# Nanobody variants against the YycF regulatory protein: questions and answers

## What are the two proteins?

The target is YycF from Chryseobacterium taklimakanense, a transcriptional regulatory protein; the sequence may be one domain of it.

Target sequence: MSIIIVDDNADICGIVEYLLVTEGYKVRACTNPINIFEMVKQQKPKLIITDMMMSGLDGRDLVKKIKGDPKTSDIKIVMMSAIPNAEKMGKETGADDYIAKPFDSGDLLQKVKVFFP

The binder is a nanobody, a single-domain antibody of 120 residues, numbered here sequentially along the chain rather than by an antibody scheme.

Starting nanobody sequence: QVQLQESGGGLVQAGGSLRLSCAASGRVDGISTMAWFRQTPGKEREFVAAISKNGRFTLYADSVKGRLTISRGNAKNTVSLQMNVLKPDDTAVYYCAAAGRYEYDLTIYWGQGTQVTVSS

A model of the two together, with the target as the first chain:
């Protein structure tokens, strides 16, 4: 049950990591978004949870790059965003699901549980 | 090592309020997220609320949203849970929890728990 959380806000990464770890998932936090590609290469996750709007890397470009590579296209991606219409934009980029910010713990856990039956 | 000490539990009537507090001691410089969980006999421990290191981000379980409020003290090694409009279903042992990262490892620390009993 391996997850990478990608968000340039360390406090958001920390709280999401904490919740998921206490639920029994293995979680790595990526607060410098460009590092995601090396982290995936070193150990491929089942799921990436990424913010959409980040410094240094647009989450939509992250999705396209992961999904476009046969070695990583099977990785599931959930996108987080506070932007209106982000759900529609997430579908256009190929993300597997979307979660609106702000969210409660149930919103996050429900979205993650789908990929770890 | 980090030790967590809860306080503020007790008996309260439905509709009433309680404030739980938790203080961390020991190697507190590595503490990040702090949280509250609760447990009733025979059930798994349930997430209640969490607060980020800088105190600006909070996360709540759906069942407590709008009634319970987590907050963090100025020194960032204390956390409180303000519990309003309490229901009998809120009866549980409440555990303080904290995440600490010391060099290589994230460790979850747990308090001993404090009993909250809500009578009708």
């Amino acid at each position: 049950m391996s997850i990478i959380i990608v968000d340039d806000n360390a406090d958001i990464c920390g709280i999401v990591e904490y919740l998921l770890v206490t639920e029994g998932y293995k979680v790595r936090a990526c607060t410098n978004p460009i590092n995601i590609f090396e982290m995936v290469k070193q150990q491929k996750p089942k799921l990436i949870i990424t913010d959409m709007m980040m410094s240094g890397l647009d989450g939509r470009d992250l999705v396209k790059k992961i999904k476009g590579d046969p070695k990583t296209s099977d990785i599931k991606i959930v996108m987080m965003s506070a932007i209106p219409n982000a759900e529609k934009m997430g579908k256009e980029t190929g993300a597997d699901d979307y979660i609106a910010k702000p969210f409660d713990s149930g919103d996050l856990l429900q979205k993650v549980k789908v990929f770890f039956p | 090592q980090v030790q967590l000490q809860e306080s503020g539990g007790g008996l309260v009537q439905a509709g009433g309020s309680l404030r739980l507090s938790c203080a961390a001691s020991g190697r507190v410089d590595g503490i990040s997220t702090m949280a509250w969980f609760r447990q009733t006999p025979g059930k798994e421990r349930e997430f209640v609320a969490a607060i980020s290191k800088n105190g600006r981000f909070t996360l709540y379980a759906d069942s407590v949203k709008g009634r319970l409020t987590i907050s963090r003290g100025n020194a960032k090694n204390t956390v409180s849970l303000q519990m309003n409009v309490l229901k009998p279903d809120d009866t549980a042992v409440y555990y303080c929890a904290a995440a600490g990262r010391y060099e290589y490892d994230l460790t979850i620390y747990w308090g001993q728990g404090t009993q909250v009993t809500v009578s009708s």

Structures and outcomes alike are computed; no experiment stands behind them.

## Where does the nanobody sit?

The modelled site is mostly helical. It offers acidic residues (Asp11, Glu17), a greasy, partly aromatic surface (Ile15, Tyr18, Leu19, Val21) and a nearby loop with Phe103 and Asp104, followed by Ser105. In the starting design, nanobody CDR2 lies over target Asp11, Ile15 and the loop. CDR3 covers target Glu17, Tyr18, Val21 and Thr22, and CDR1 reaches target Gly14, Ile15 and Tyr18. Each variant below is compared with the working design, the best one so far.

## Lys53 to Asn with Leu59 to Ala

What happens when two CDR2 residues are both shortened? In the nanobody, Lys53 makes a backbone hydrogen bond to target Asp11, while Leu59 packs on target Ile15, Leu19, Phe103, Asp104 and Ser105.

Result: predicted binding is much weaker, and the starting design remains the working design. Asn53 only grazes target Asp11, and Ala59 has no steady contact. The likely reason is lost greasy surface at 59, though the pair cannot show how much each mutation costs.

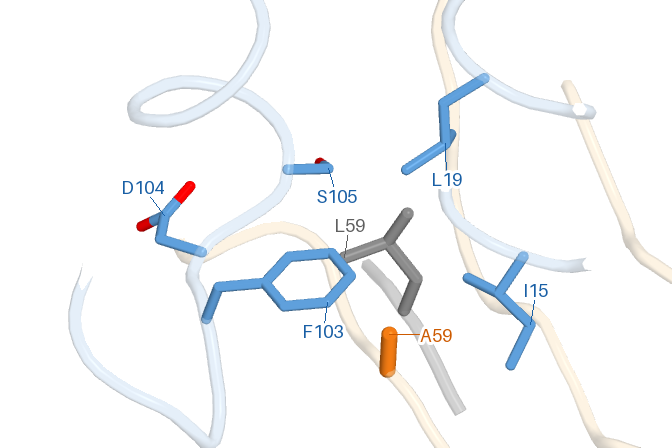
Leu59 to Ala, with the old side chain in gray, the new one in orange and target Ile15, Leu19, Phe103, Asp104 and Ser105 in blue. Throughout, dashed lines are the polar contacts of just the one model drawn; the text follows the consensus of the predictions, so the two can differ.

## Thr33 to Tyr with Ser52 to Ala

Can a large aromatic in CDR1 make up for a lost hydroxyl in CDR2? Nanobody Thr33 hydrogen-bonds to the backbone of target Gly14 and packs on target Ile15 and Tyr18. Nanobody Ser52 hydrogen-bonds to target Asp11 and packs on it.

Result: the modelled interface deteriorates, so the working design is kept. Tyr33 now bonds to the backbone of target Ala10 and packs on Gly14, Ile15 and Tyr18. Ala52 still touches target Asp11 but cannot hydrogen-bond through its side chain, a plausible part of the loss. The two effects are not separated.

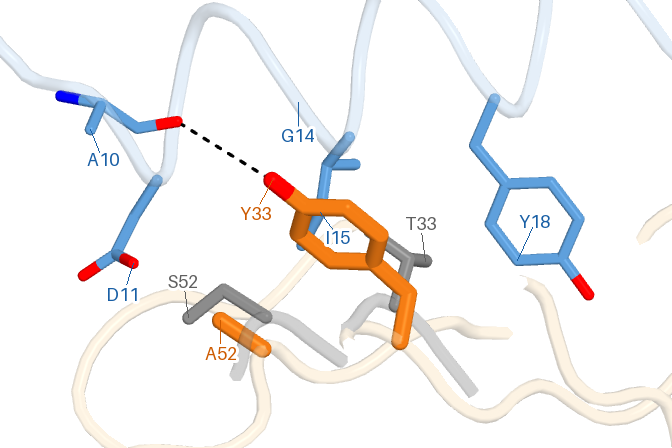
Thr33 to Tyr and Ser52 to Ala, drawn with target Ala10, Asp11, Gly14, Ile15 and Tyr18.

## Thr33 to Met with Asn54 to Tyr

What if CDR1 turns greasy while CDR2 gains an aromatic? Nanobody Thr33 has the contacts just described. Nanobody Asn54 packs on target Asp11 and hydrogen-bonds to it through both backbone and side chain.

Result: predicted binding is essentially unchanged, and the working design stays. Met33 packs on target Gly14, Ile15 and Tyr18, whereas Tyr54 finds no steady contact. Greasy packing at 33 may offset lost polar contacts, but the pair leaves that open.

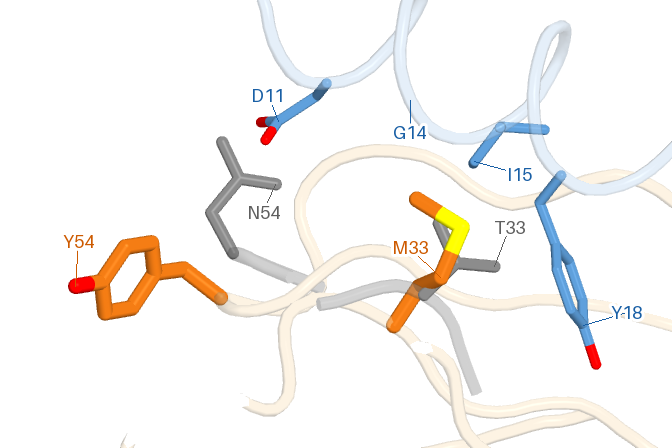
Thr33 to Met and Asn54 to Tyr, drawn with target Asp11, Gly14, Ile15 and Tyr18.

## Arg56 to Gly

Does the CDR2 arginine matter? In the working design, nanobody Arg56 has no steady contact with the target, although acidic Asp11 is nearby.

Result: predicted binding is about the same, and the mutation is not carried forward. Gly56 merely brushes target Asp11, and the neighboring Lys53 loses its backbone hydrogen bond there. Removing a side chain that had no steady contact would be expected to cost little.

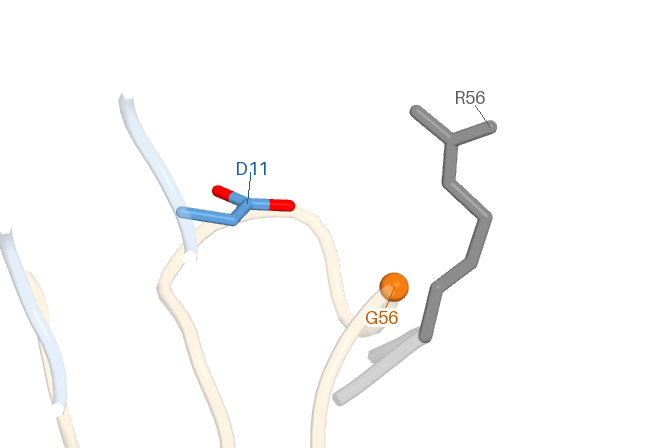
Arg56 to Gly, drawn with target Asp11.

## Ala35 to Asp

Can a charge be placed against the target's tyrosine? Nanobody Ala35, in CDR1, is a small residue packed on target Tyr18.

Result: the mutation is computed to be unfavorable, and Ala35 stays. Asp35 does gain a hydrogen bond to target Tyr18 while still packing on it, yet contacts made by Thr33, Ala50 and Lys53 elsewhere in the nanobody are lost. A likely reason is that a negative charge is costly in this largely greasy spot.

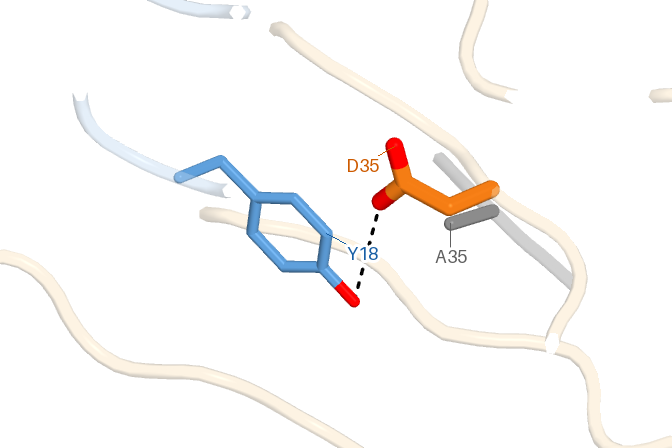
Ala35 to Asp, drawn with target Tyr18.

## Asn54 to Ser with Phe57 to Ala

Would CDR2 do better with two smaller side chains? Nanobody Asn54 holds target Asp11 as described above, and nanobody Phe57 packs on target Asn9, Asp11 and Ile12.

Result: predicted binding is improved, and this variant becomes the working design. Ser54 keeps a hydrogen bond to target Asp11, Ala57 still packs on that residue, and nanobody Ser52 now also reaches target Ile15. Smaller side chains may let CDR2 settle more comfortably, but neither mutation can be credited alone.

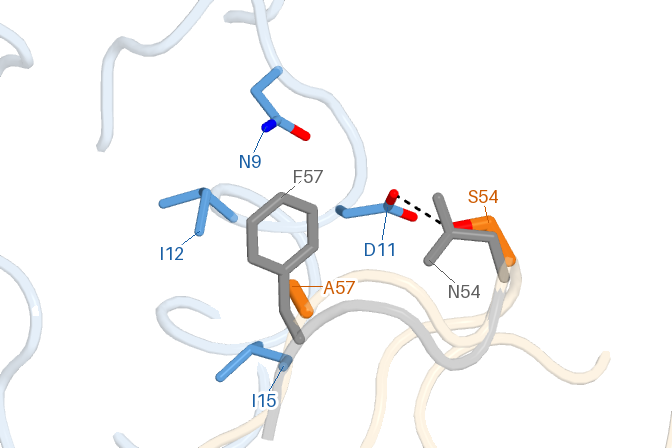
Asn54 to Ser and Phe57 to Ala, drawn with target Asn9, Asp11, Ile12 and Ile15.

## Ala35 to Thr with Leu59 to Pro

Can position 35 take a small polar residue while position 59 takes a rigid one? Nanobody Ala35 packs on target Tyr18; nanobody Leu59 spans target Ile15, Leu19, Phe103, Asp104 and Ser105.

Result: predicted binding is far weaker, so neither mutation is kept. Thr35 still packs on target Tyr18, but Pro59 retains only Ile15, and the backbone pairing between nanobody Tyr60 and target Ser105 disappears. Proline's smaller, rigid side chain probably fills the pocket poorly, though the share due to Thr35 is unknown.

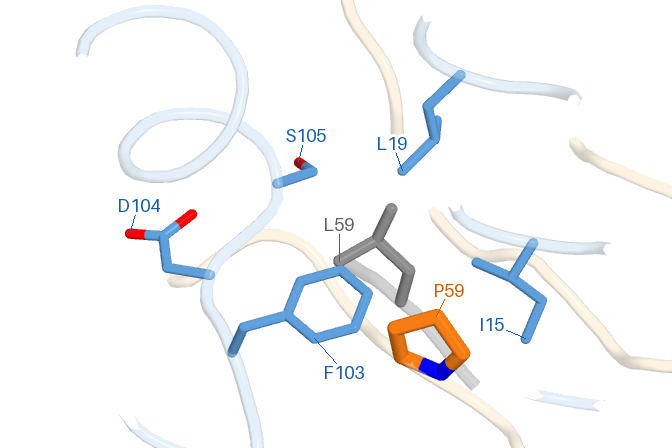
Leu59 to Pro, drawn with target Ile15, Leu19, Phe103, Asp104 and Ser105.

## Ile51 to Val

Does trimming one carbon from CDR2 matter? Nanobody Ile51 sits at the edge of the interface, only lightly touching target Ile15.

Result: there is no real change in predicted binding, and Ile51 remains. Val51 makes the same light contact with target Ile15. That fits a conservative swap between two greasy residues at a marginal position.

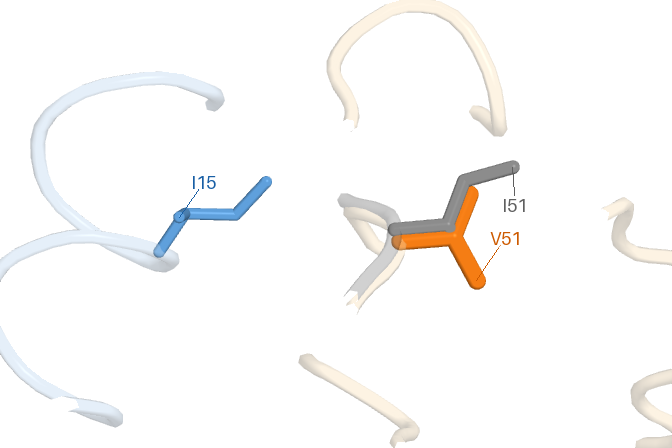
Ile51 to Val, drawn with target Ile15.

## Ala97 to Leu

Could a larger greasy residue in CDR3 cover more of the target's tyrosine? Nanobody Ala97 makes only slight contact with target Tyr18.

Result: the mutation is predicted to weaken binding, and the working design keeps Ala97. Leu97 does pack on target Tyr18, so the added contact does not pay for itself. The likeliest explanation is crowding: the space here seems to suit a small side chain.

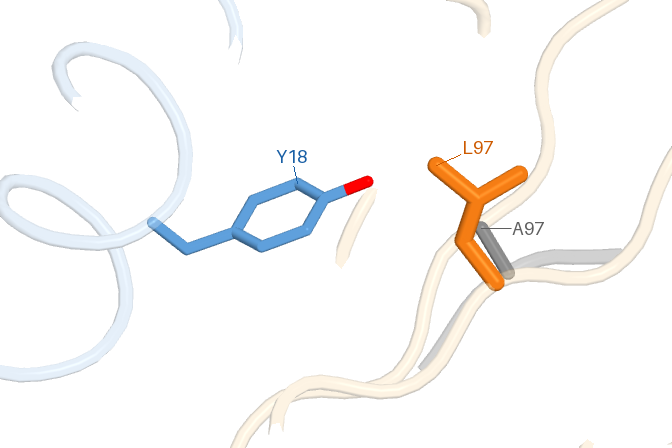
Ala97 to Leu, drawn with target Tyr18.

## Ala99 to Gly

What if a CDR3 residue gives up its side chain altogether? Nanobody Ala99 packs on target Tyr18.

Result: the modelled interface improves, and Gly99 enters the working design. Gly99 itself barely meets target Tyr18, but nanobody Leu106 now packs there as well as on Glu17 and Val21. Removing the methyl group may make room for the larger leucine.

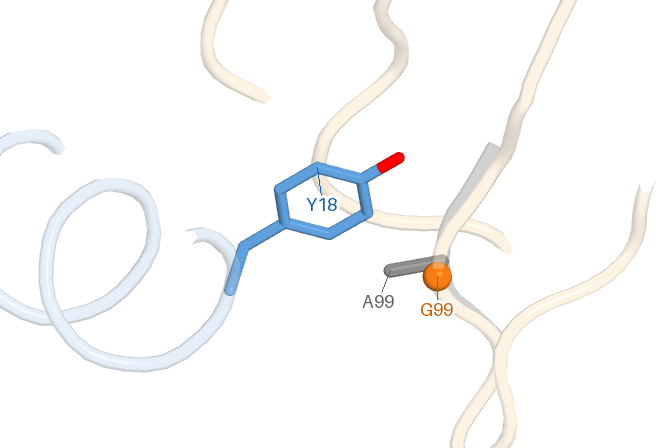
Ala99 to Gly, drawn with target Tyr18.

## Ser52 to Tyr with Arg56 to Trp

Can two aromatics serve CDR2 beside an acidic residue? In the current working design, nanobody Ser52 hydrogen-bonds to target Asp11 and packs on Asp11 and Ile15. Nanobody Arg56 now forms a salt bridge with the same aspartate.

Result: predicted binding is reduced, and both original residues stay. Tyr52 packs on target Ala10, Asp11 and Gly14, but its hydrogen bond to Asp11 is gone, and Trp56 scarcely touches that residue. Trading polar and charged partners of an aspartate for aromatic bulk is a plausible cause, shared in unknown measure.

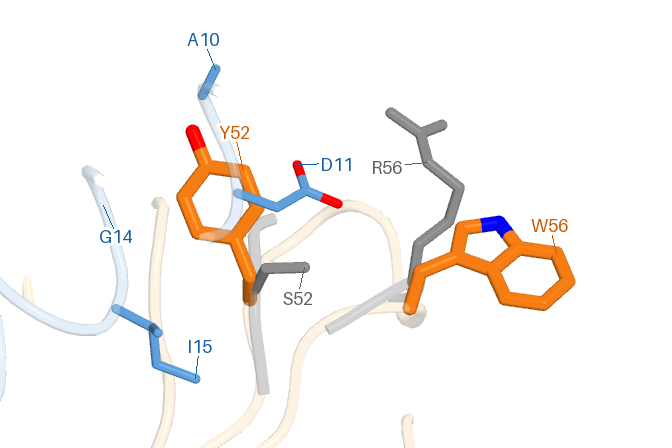
Ser52 to Tyr and Arg56 to Trp, drawn with target Ala10, Asp11, Gly14 and Ile15.

## Arg56 to Gly, in the current working design

Does this mutation behave differently now that nanobody Arg56 has a salt bridge with target Asp11?

Result: predicted binding is again about the same, and Arg56 is retained. Gly56 just grazes target Asp11; nanobody Ser52 loses its packing on target Ile15 while Ala50 gains it. The salt bridge seems to add little, perhaps because it lies in water-exposed surroundings or because other contacts compensate.

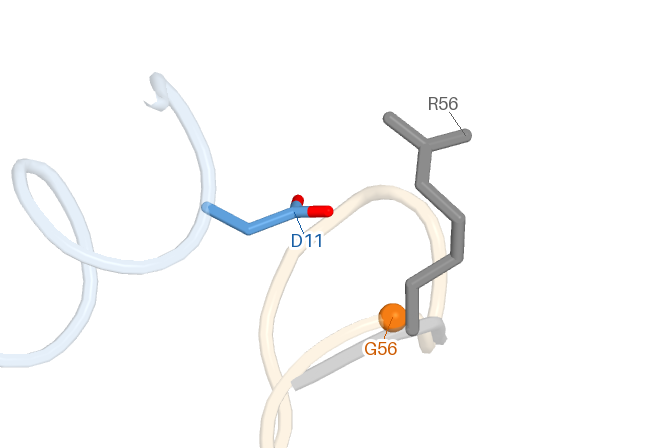
Arg56 to Gly in the current working design, drawn with target Asp11.

## Thr33 to Ser with Arg56 to Asn

Can CDR1 keep its hydroxyl but lose a methyl group, while CDR2 swaps charge for polarity? Nanobody Thr33 hydrogen-bonds to the backbone of target Gly14 and packs on Tyr18; Arg56 has its salt bridge with Asp11.

Result: the pair is computed to be unfavorable and is set aside. Ser33 still packs on target Tyr18 but loses the bond to Gly14, and Asn56 only skims Asp11. The lost bond at 33 may contribute, but the mutations were not tested apart.

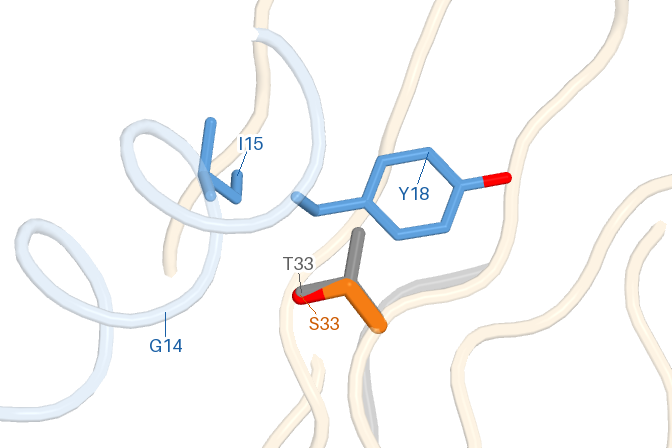
Thr33 to Ser, drawn with target Gly14, Ile15 and Tyr18.

## Leu59 to Ala

What does the CDR2 leucine contribute by itself? Nanobody Leu59 packs on target Ile15, Leu19, Phe103, Asp104 and Ser105.

Result: predicted binding is weaker, and Leu59 stays. Ala59 barely reaches target Ile15 and misses the rest, while nanobody Tyr60 keeps only one form of its backbone bonding to Ser105. With no second mutation to confuse matters, lost greasy contact is the natural explanation.

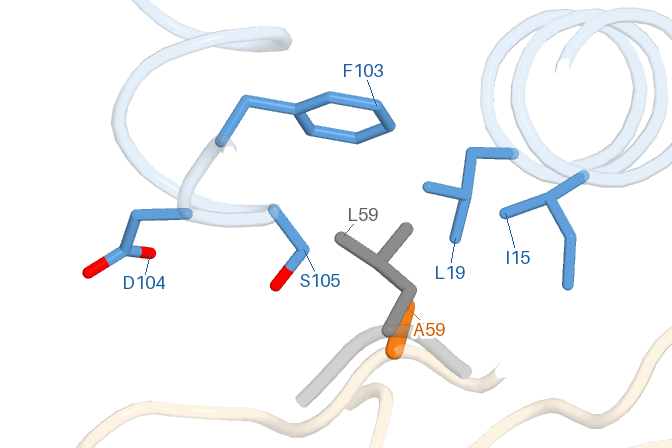
Leu59 to Ala, drawn with target Ile15, Leu19, Phe103, Asp104 and Ser105.

## Ala97 to Ile

Would a branched greasy residue fit at CDR3 position 97? Nanobody Ala97 still meets target Tyr18 only lightly.

Result: the modelled interface deteriorates badly, and Ala97 is kept. Ile97 packs on target Tyr18 and adds a backbone hydrogen bond to it, but nanobody Phe37 and Leu106 both lose their packing on that tyrosine. As with leucine, the extra bulk probably crowds its neighbors.

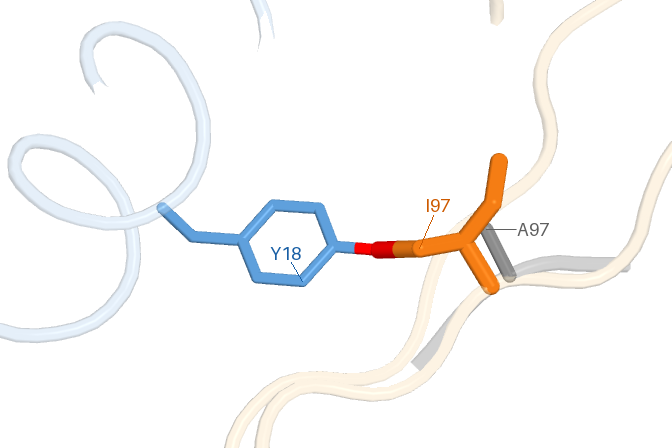
Ala97 to Ile, drawn with target Tyr18.

## Ile108 to Leu

Does the shape of a greasy CDR3 side chain matter if its size is unchanged? Nanobody Ile108 packs on target Tyr18, Val21 and Thr22.

Result: the mutation is predicted to strengthen binding, and Leu108 joins the working design. It packs on the same three target residues, so the contacts do not explain the gain. A better fit of the differently branched side chain is possible.

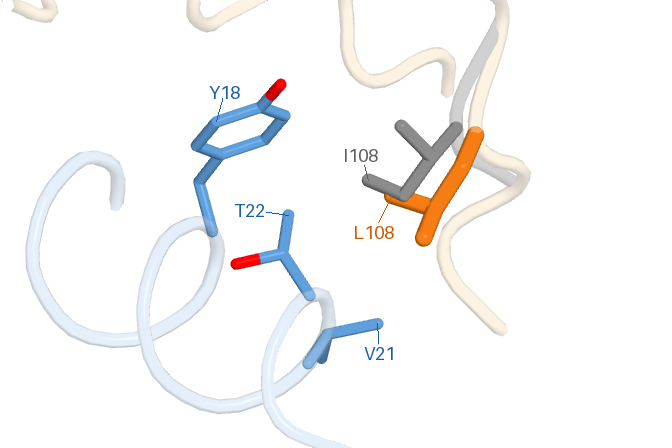
Ile108 to Leu, drawn with target Tyr18, Val21 and Thr22.

## Which design comes out best?

The best is the last working design, carrying Asn54 to Ser, Phe57 to Ala, Ala99 to Gly and Ile108 to Leu. Its predicted binding is much stronger than that of the starting nanobody.

Final nanobody sequence: QVQLQESGGGLVQAGGSLRLSCAASGRVDGISTMAWFRQTPGKEREFVAAISKSGRATLYADSVKGRLTISRGNAKNTVSLQMNVLKPDDTAVYYCAAGGRYEYDLTLYWGQGTQVTVSS

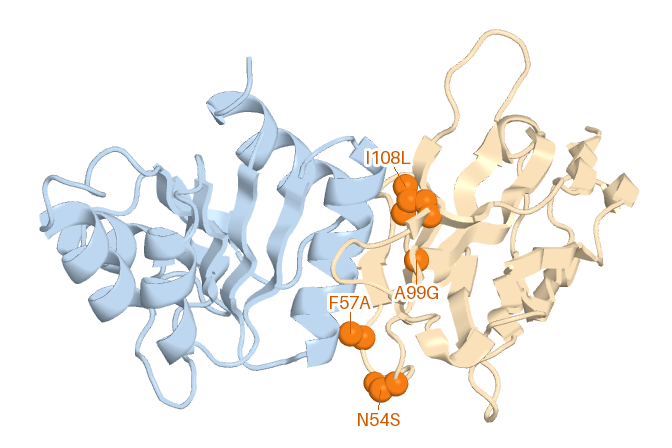
The whole final complex, with the target in pale blue, the nanobody in pale orange and the side chains that differ from the start as orange spheres.

## What does this target want from a binder?

The predictions favor a greasy side chain of leucine's size at nanobody position 59, filling the area around target Ile15, Leu19 and Phe103. Alanine alone weakens predicted binding there, and proline fares badly in a pair. CDR3 position 108 also favors leucine, against target Tyr18, Val21 and Thr22.

Around target Tyr18, small residues are favored: alanine at 97, where leucine and isoleucine both do worse, and glycine at 99. At position 35 alanine is the safer choice, since aspartate is unfavorable and threonine was tried only alongside a damaging change at 59.

Near target Asp11, compact polar residues look suitable. Serine at 52 and 54 hydrogen-bonds to it, with alanine at 57 close by, though the evidence at these positions comes from paired mutations. Arg56 can form a salt bridge with Asp11, but glycine does about as well. Thr33 is worth keeping for its bond to target Gly14, with less certainty, because methionine in a pair costs nothing clear.

What to avoid is bulk at 97, negative charge at 35 and the loss of greasy surface at 59. More contact is not always better: several variants touch more of the target and are still predicted to bind less well.